# Fitting a helical minibinder to the strands of a Sphingomonadales endonuclease

A surface of β-strands rich in glycine, serine and threonine gives a binder little to grip. At this site on an endonuclease from Sphingomonadales, those small residues are mixed with valines, aromatic rings and arginines, so a partner must accommodate nonpolar patches, polar groups and positive charge together. The binder is a helical miniprotein of 66 residues.

Target sequence, possibly one domain of the protein: MKTFIMIAASTCMIAVGASAADARARGGHFSVQGSGGRGLNVSRSINRQPGSVAATRSIQTNGGHGVTTTRGGSWSNGVYSGGATHTTNNGTTWGRSTSATANPNGGGSFNSTVTGPAGGHATVSGSTGQQ

Starting binder: GSDINIIALIIELLDKLSEGAGSEEGKEEFLKELRKAEKAVESQSEEKRKQFKKIAKAFKKATKKA

Here is the predicted structure of the unmutated complex.
């Protein structure tokens, strides 16, 4: 499955109204297997509804190493909240947490904290419109 | 020209940064996406270009810190 789904879901969360596509759960998987028992398996699912999205993806090696990503977002009354969490099988976690507000006259603001796997983090924030 | 919903673009970029922050390869891929967004904003009003320029600088700093 293409990464386009994640991009479209993010865009829908900000510009939410009736989705051009219907609200549906979707899933998929693929694997690549090589010699010596090495391989890679990817599974994912996404559930979209008016005003929200939830998605999970797992990437796993045959040796037991992997990353699971959960992400979701909701939009209600001009307010977005959402984020993503990536967790390794041994518990290392990184991701983002984001809030945003869209004004009825255009523009808006956002605030996001982004955290890396080594524990570093930063805030990305700003506003648009009216200026 | 066409208008760009800057907030939607920023949320998309935040998702890509989060995806890429797990590895150096992922961070490099995110920075490519950020450059594409900077280019797409070049056709927008001076106000939007100025606003996005500050935001893009924050994204680059966040990529290093994450």
């Amino acid at each position: 499955m293409k990464t386009f789904i994640m991009i479209a879901a993010s865009t829908c969360m900000i510009a939410v109204g009736a989705s051009a596509a219907d609200a549906r759960a979707r899933g998929g998987h693929f694997s690549v297997q090589g010699s010596g028992g090495r391989g890679l398996n990817v599974s994912r699912s996404i559930n979209r509804q008016p005003g929200s999205v939830a998605a999970t993806r797992s990437i796993q090696t045959n040796g037991g190493h992997g990353v699971t990503t959960t992400r979701g977002g909701s939009w209600s009354n001009g307010v977005y909240s959402g984020g993503a969490t990536h967790t390794t099988n041994n518990g290392t976690t990184w991701g983002r947490s984001t809030s945003a507000t869209a004004n009825p006259n255009g523009g808006g603001s956002f605030n996001s904290t982004v955290t890396g796997p080594a524990g570093g983090h930063a805030t990305v924030s700003g506003s648009t419109g009216q200026q | 020209g066409s208008d760009i919903n800057i907030i939607a673009l920023i949320i998309e970029l935040l998702d890509k940064l989060s995806e890429g922050a797990g590895s150096e390869e992922g961070k490099e891929e995110f920075l490519k996406e950020l450059r594409k967004a900077e280019k797409a904003v070049e056709s927008q009003s001076e106000e939007k270009r100025k606003q996005f320029k500050k935001i893009a600088k924050a994204f680059k700093k966040a990529t290093k810190k994450a």

Every structure and binding effect here comes from computation, not from measurement. Each round modifies the current lead, initially the starting binder.

## Round 1: A58Q

According to the prediction, A58Q makes the binder far better at holding the target. In binder helix 3, A58 only grazes target V124. Glutamine rests against that valine and hydrogen-bonds to the backbone of target S125. This added reach probably outweighs the packing lost by binder I7, L14 and D15. The variant becomes the current lead.

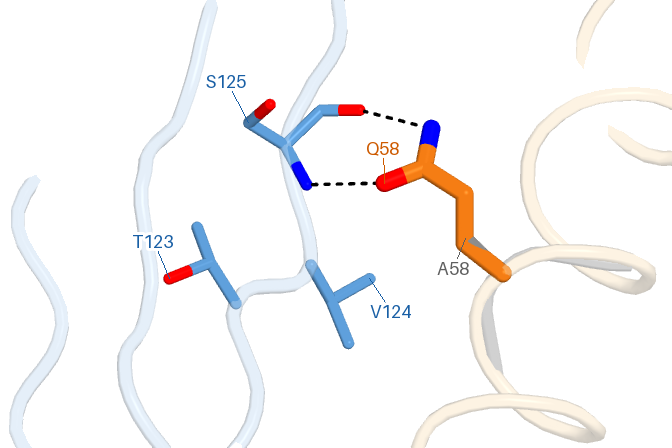
A58Q beside target T123, V124 and S125, with the old side chain gray, the new one orange and target residues blue. Only one of the repeated predictions is pictured each time, with dashes for its possible hydrogen bonds; the description keeps to bonds found in a majority of the models.

## Round 2: I7Q

All told, the I7Q variant is predicted to bind much more weakly than the current lead. Position 7, in binder helix 1, trades contact with target G108 for T128, while binder I6, I11 and L14 lose their contacts with target T128, Y80 and T98, respectively. An amide may seat this stretch of helix less well than isoleucine's nonpolar bulk. I7 stays.

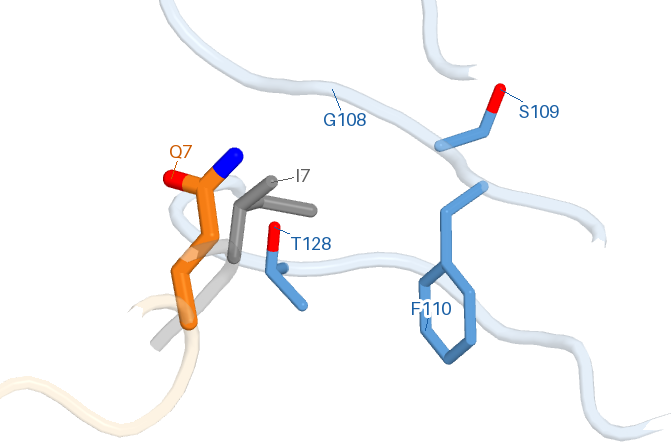
I7Q with target G108, S109, F110 and T128.

## Round 3: A21K

If A21K is tested, it should come out about level with the current lead. The helix 1 alanine skims target W94, G116 and P117, whereas lysine lies against G116. Binder A66 gains contact with target V114, T115 and H121, but binder K65 leaves target A122. These changes may cancel, and the replacement is not kept.

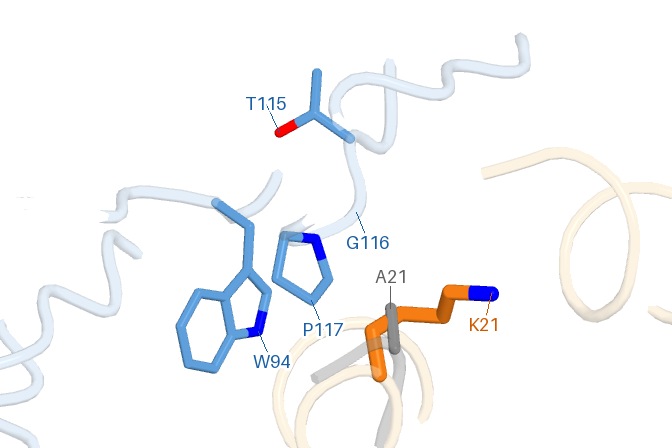
A21K near target W94, T115, G116 and P117.

## Round 4: E47R

E47R is essentially binding-neutral in the prediction. Either side chain at this helix 3 position merely brushes target G129 and Q130, which may be why reversing the charge matters so little. Binder I7 picks up target T128 without evident benefit. The current lead stands.

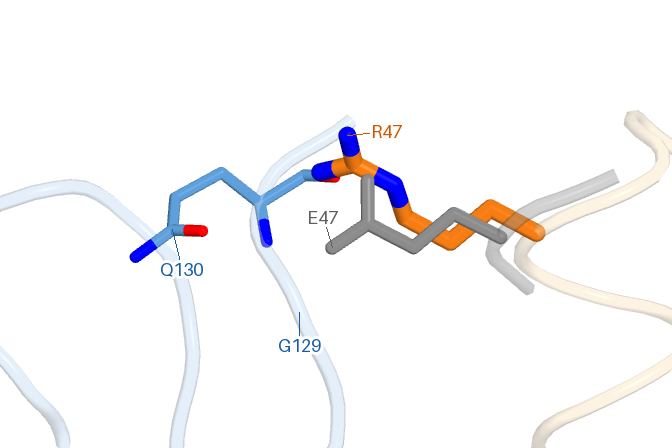
E47R beside target G129 and Q130.

## Round 5: D15Y and K65Q

D15Y with K65Q in the binder greatly weakens predicted binding. In the current lead, helix 1's D15 forms salt bridges with target R71 and R96, and helix 3's K65 leans on target A122. The variant cannot be placed reliably on the target. Removing the arginines' acidic partner is a plausible cause, but the two replacements are not separated. Neither is kept.

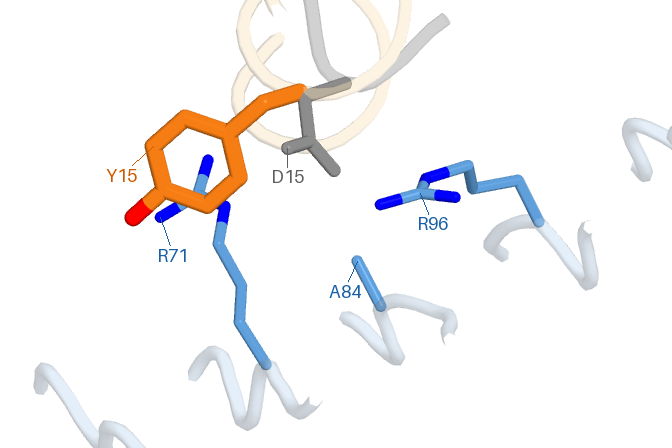
D15Y, with the variant laid onto the earlier design's pose, near target R71, A84 and R96.

## Round 6: I7V

The prediction has I7V making the binder far worse at holding the target. Like glutamine, valine contacts target T128 instead of G108, and binder Q51 loses its hydrogen bond to the backbone of target G129. Valine is still nonpolar and branched, only a carbon shorter, so reach appears to matter as well as hydrophobicity. I7 is retained.

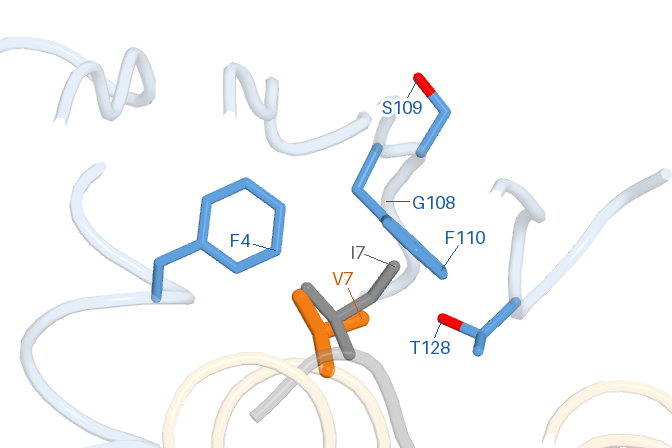
I7V with target F4, G108, S109, F110 and T128.

## Round 7: L14A

Overall, the L14A variant is expected to bind the target more strongly. The helix 1 leucine presses against target T98, S112 and V124, while alanine makes only glancing contact with target R96, T98, S112 and V114. In exchange, binder I7 reaches target F110 and binder D15 packs against target R96. Removing bulk may let the helix settle more comfortably on the strands. L14A joins A58Q in the current lead.

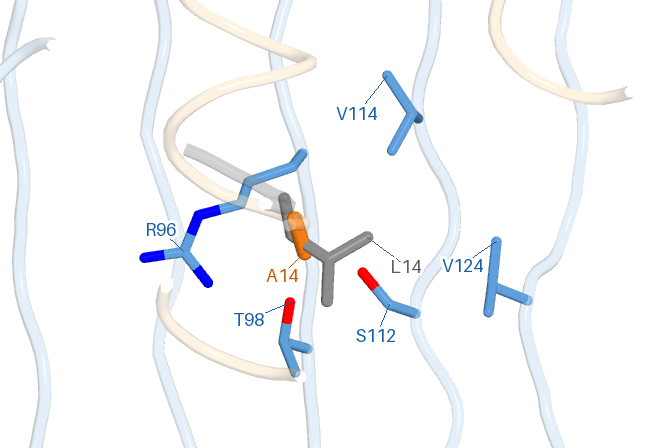
L14A among target R96, T98, S112, V114 and V124.

## Round 8: L17S and A21F

If tested, L17S with A21F should fall far behind the current lead. In helix 1, L17 covers target V114 and A21 sits at the fringe of target W94, G116 and P117. No dependable bound arrangement emerges for the variant. Serine may give up useful nonpolar contact, phenylalanine may crowd its surroundings, or both. The pair is dropped.

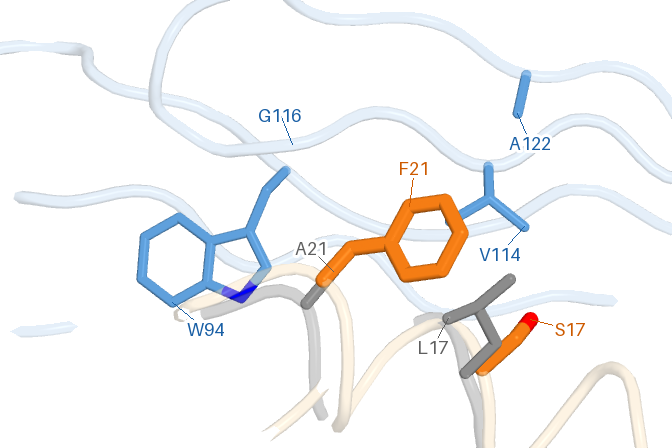
L17S and A21F with target W94, V114, G116 and A122.

## Round 9: Q58V

Q58V is a large loss for predicted binding. Binder Q58 combines packing against target V124 with a hydrogen bond to the backbone of target S125, and with valine the binder's placement becomes uncertain. Alanine and valine both lack glutamine's length and amide, which suggests that these features are what the position rewards. Q58 remains.

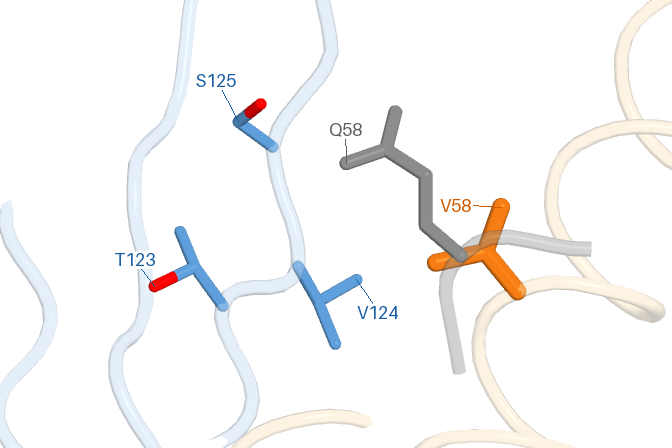
Q58V beside target T123, V124 and S125.

## Round 10: E19D

E19D in binder helix 1 weakens computed binding. In the current lead, E19 forms salt bridges with target R57 and R71. Aspartate keeps R71 and hydrogen-bonds to target H86, but loses R57. The binder also shifts, and its I7 comes off target F110. Since the charge is unchanged, the shorter reach is the likely problem. E19 stays.

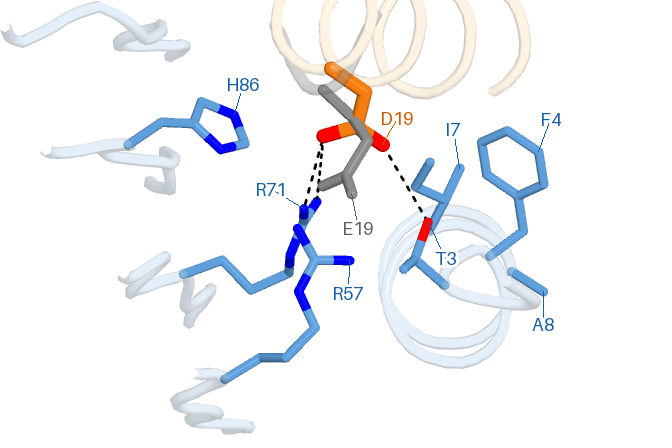
E19D with nearby target residues, including R57, R71 and H86.

## Round 11: S18T and K65I

According to the prediction, S18T with K65I leaves the binder much less able to hold the target. Binder S18 hydrogen-bonds to target H86, makes a backbone hydrogen bond with target W94, and nestles against target G95 and R96. Binder K65 contacts target A122. The variant yields no trustworthy complex. Threonine's extra methyl may not fit so snug a spot, though K65I could also be responsible. Neither is carried forward.

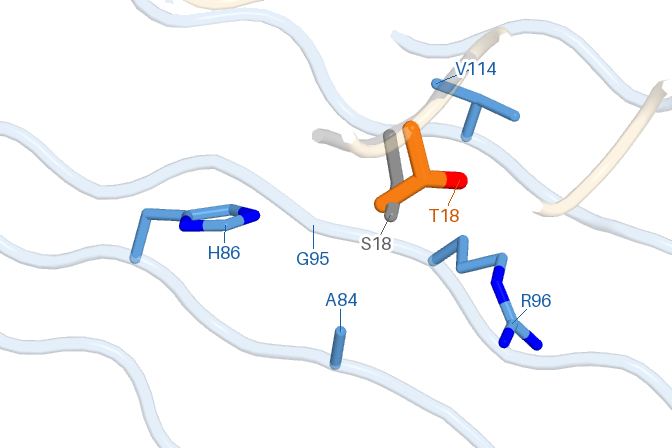
S18T among target A84, H86, G95, R96 and V114.

## Round 12: E19D and E33L

Taken together, E19D and E33L give a variant predicted to bind far more weakly. Binder D19 again engages target R71 and H86 without R57, and binder I7 again loses target F110. In helix 2, E33 rests on target I5, whereas leucine finds no lasting partner. E19D alone costs less against the same lead, so E33L seems to add to the damage. Both are set aside.

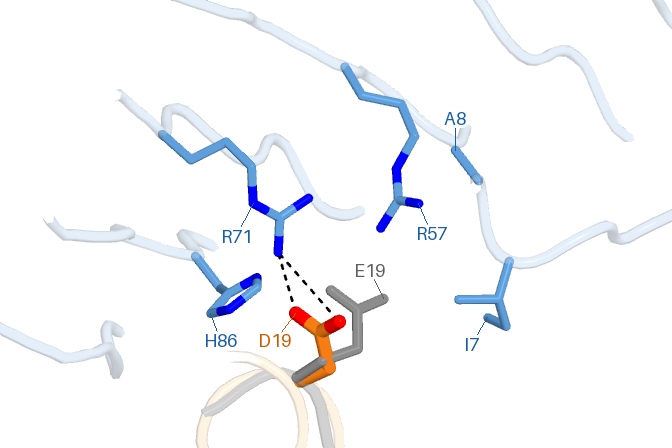
E19D near target I7, A8, R57, R71 and H86.

## Round 13: E12D and A62M

In a test, E12D with A62M would be expected to trail the current lead by a wide margin. Helix 1's E12 scarcely meets target I5, and helix 3's A62 lightly touches target A122 and V124. The variant's position on the target is unresolved, and these faint contacts do not explain why. Methionine might overfill the gap, but its effect is not isolated. The current lead is unchanged.

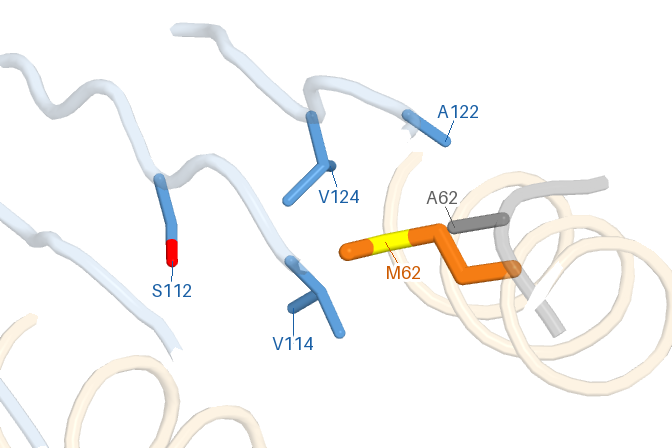
A62M facing target S112, V114, A122 and V124.

## Round 14: I7N

I7N is a heavy loss for modelled binding. Binder I7 now lies against both target G108 and F110, while the asparagine variant has no reliable fit. Asparagine is both shorter and more polar, consistent with the inference from glutamine and valine that isoleucine's shape and nonpolar surface are needed together. I7 stays.

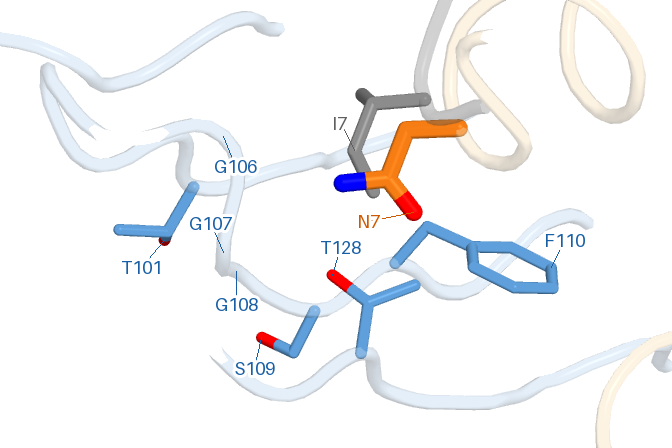
I7N with surrounding target residues, including G108, S109, F110 and T128.

## Round 15: F59H

F59H in binder helix 3 sharply weakens predicted binding. Phenylalanine packs against target V124, and with histidine the complex cannot be modelled with confidence. A smaller, more polar ring is probably a poor partner for valine's methyl groups. F59 is retained.

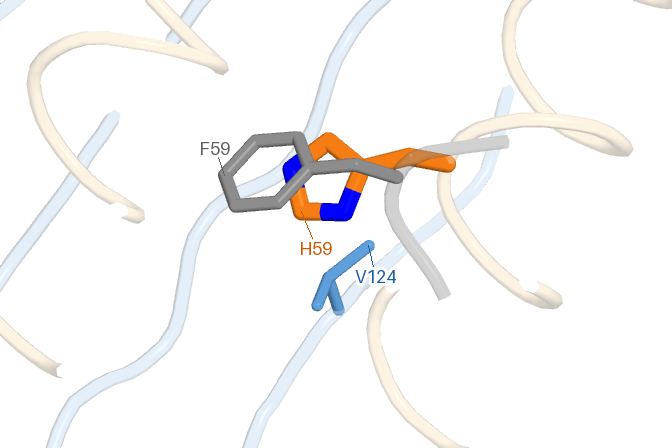
F59H beside target V124.

## Round 16: I10G and A66L

By the prediction, I10G with A66L makes the binder better at holding the target. At the binder's C-terminal loop, A66 only skirts the surface, whereas leucine settles against target V114, T115 and H121. In helix 1, glycine gives up most of I10's contact with target F110. Binder I11 moves from target Y80 to T98 and F110, and binder I7 gains target S127. The benefit could come from the new terminal packing, the repacked helix, or both. The pair enters the current lead.

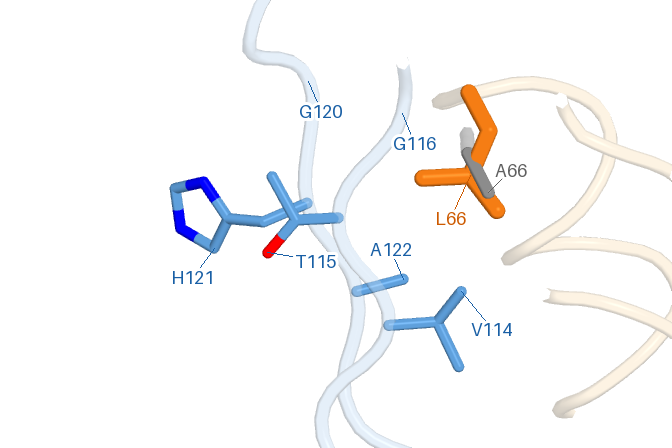
A66L with target V114, T115, G116, G120, H121 and A122.

## Round 17: A8I

If A8I is tested, it should finish roughly even with the current lead. The helix 1 alanine has no consistent target contact. Isoleucine reaches the target's T3 and I7, while binder Q51 loses its packing against target T128. The trade appears to bring no net benefit, and A8 stays.

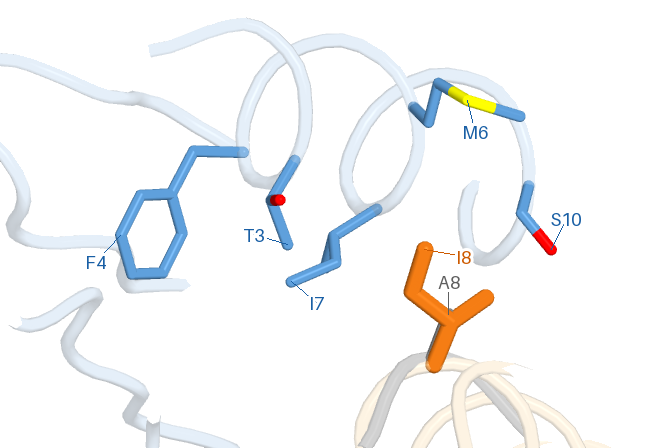
A8I near target T3, F4, M6, I7 and S10.

## The final design

The best design overall is the round 16 variant, carrying I10G, L14A, A58Q and A66L. It is predicted to bind far better than the start, and its interface is modelled with confidence.

Final binder: GSDINIIALGIELADKLSEGAGSEEGKEEFLKELRKAEKAVESQSEEKRKQFKKIAKQFKKATKKL

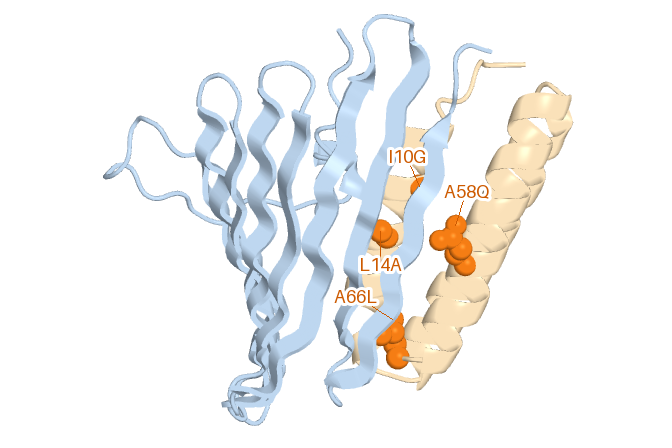
The final complex, with the target pale blue, the binder pale orange and side chains that differ from the start as orange spheres.

## What this target wants from a binder

The predictions favor helices 1 and 3 lying across the target's strands, held by well-fitted nonpolar side chains. Binder I7, I11 and I55 gather around target F110, binder L17 and L66 cover target V114, and binder F59 meets target V124. Isoleucine at 7 and phenylalanine at 59 have the most direct support. More bulk does not always help: alanine is preferred to leucine at 14, and glycine at 10 is favored when paired with L66.

The favored polar residues are long enough to reach their partners: binder Q58 to the backbone of target S125, and binder E19 to target R57 and R71. Binder D15, paired with target R71 and R96, and the small S18, beside target H86, also look worth keeping, although they, like L17, are only ever replaced alongside another residue.

The predictions argue against shortening binder residues 7, 19 or 58 and against making 7 or 59 more polar. The peripheral replacements A8I, A21K and E47R offer no expected gain.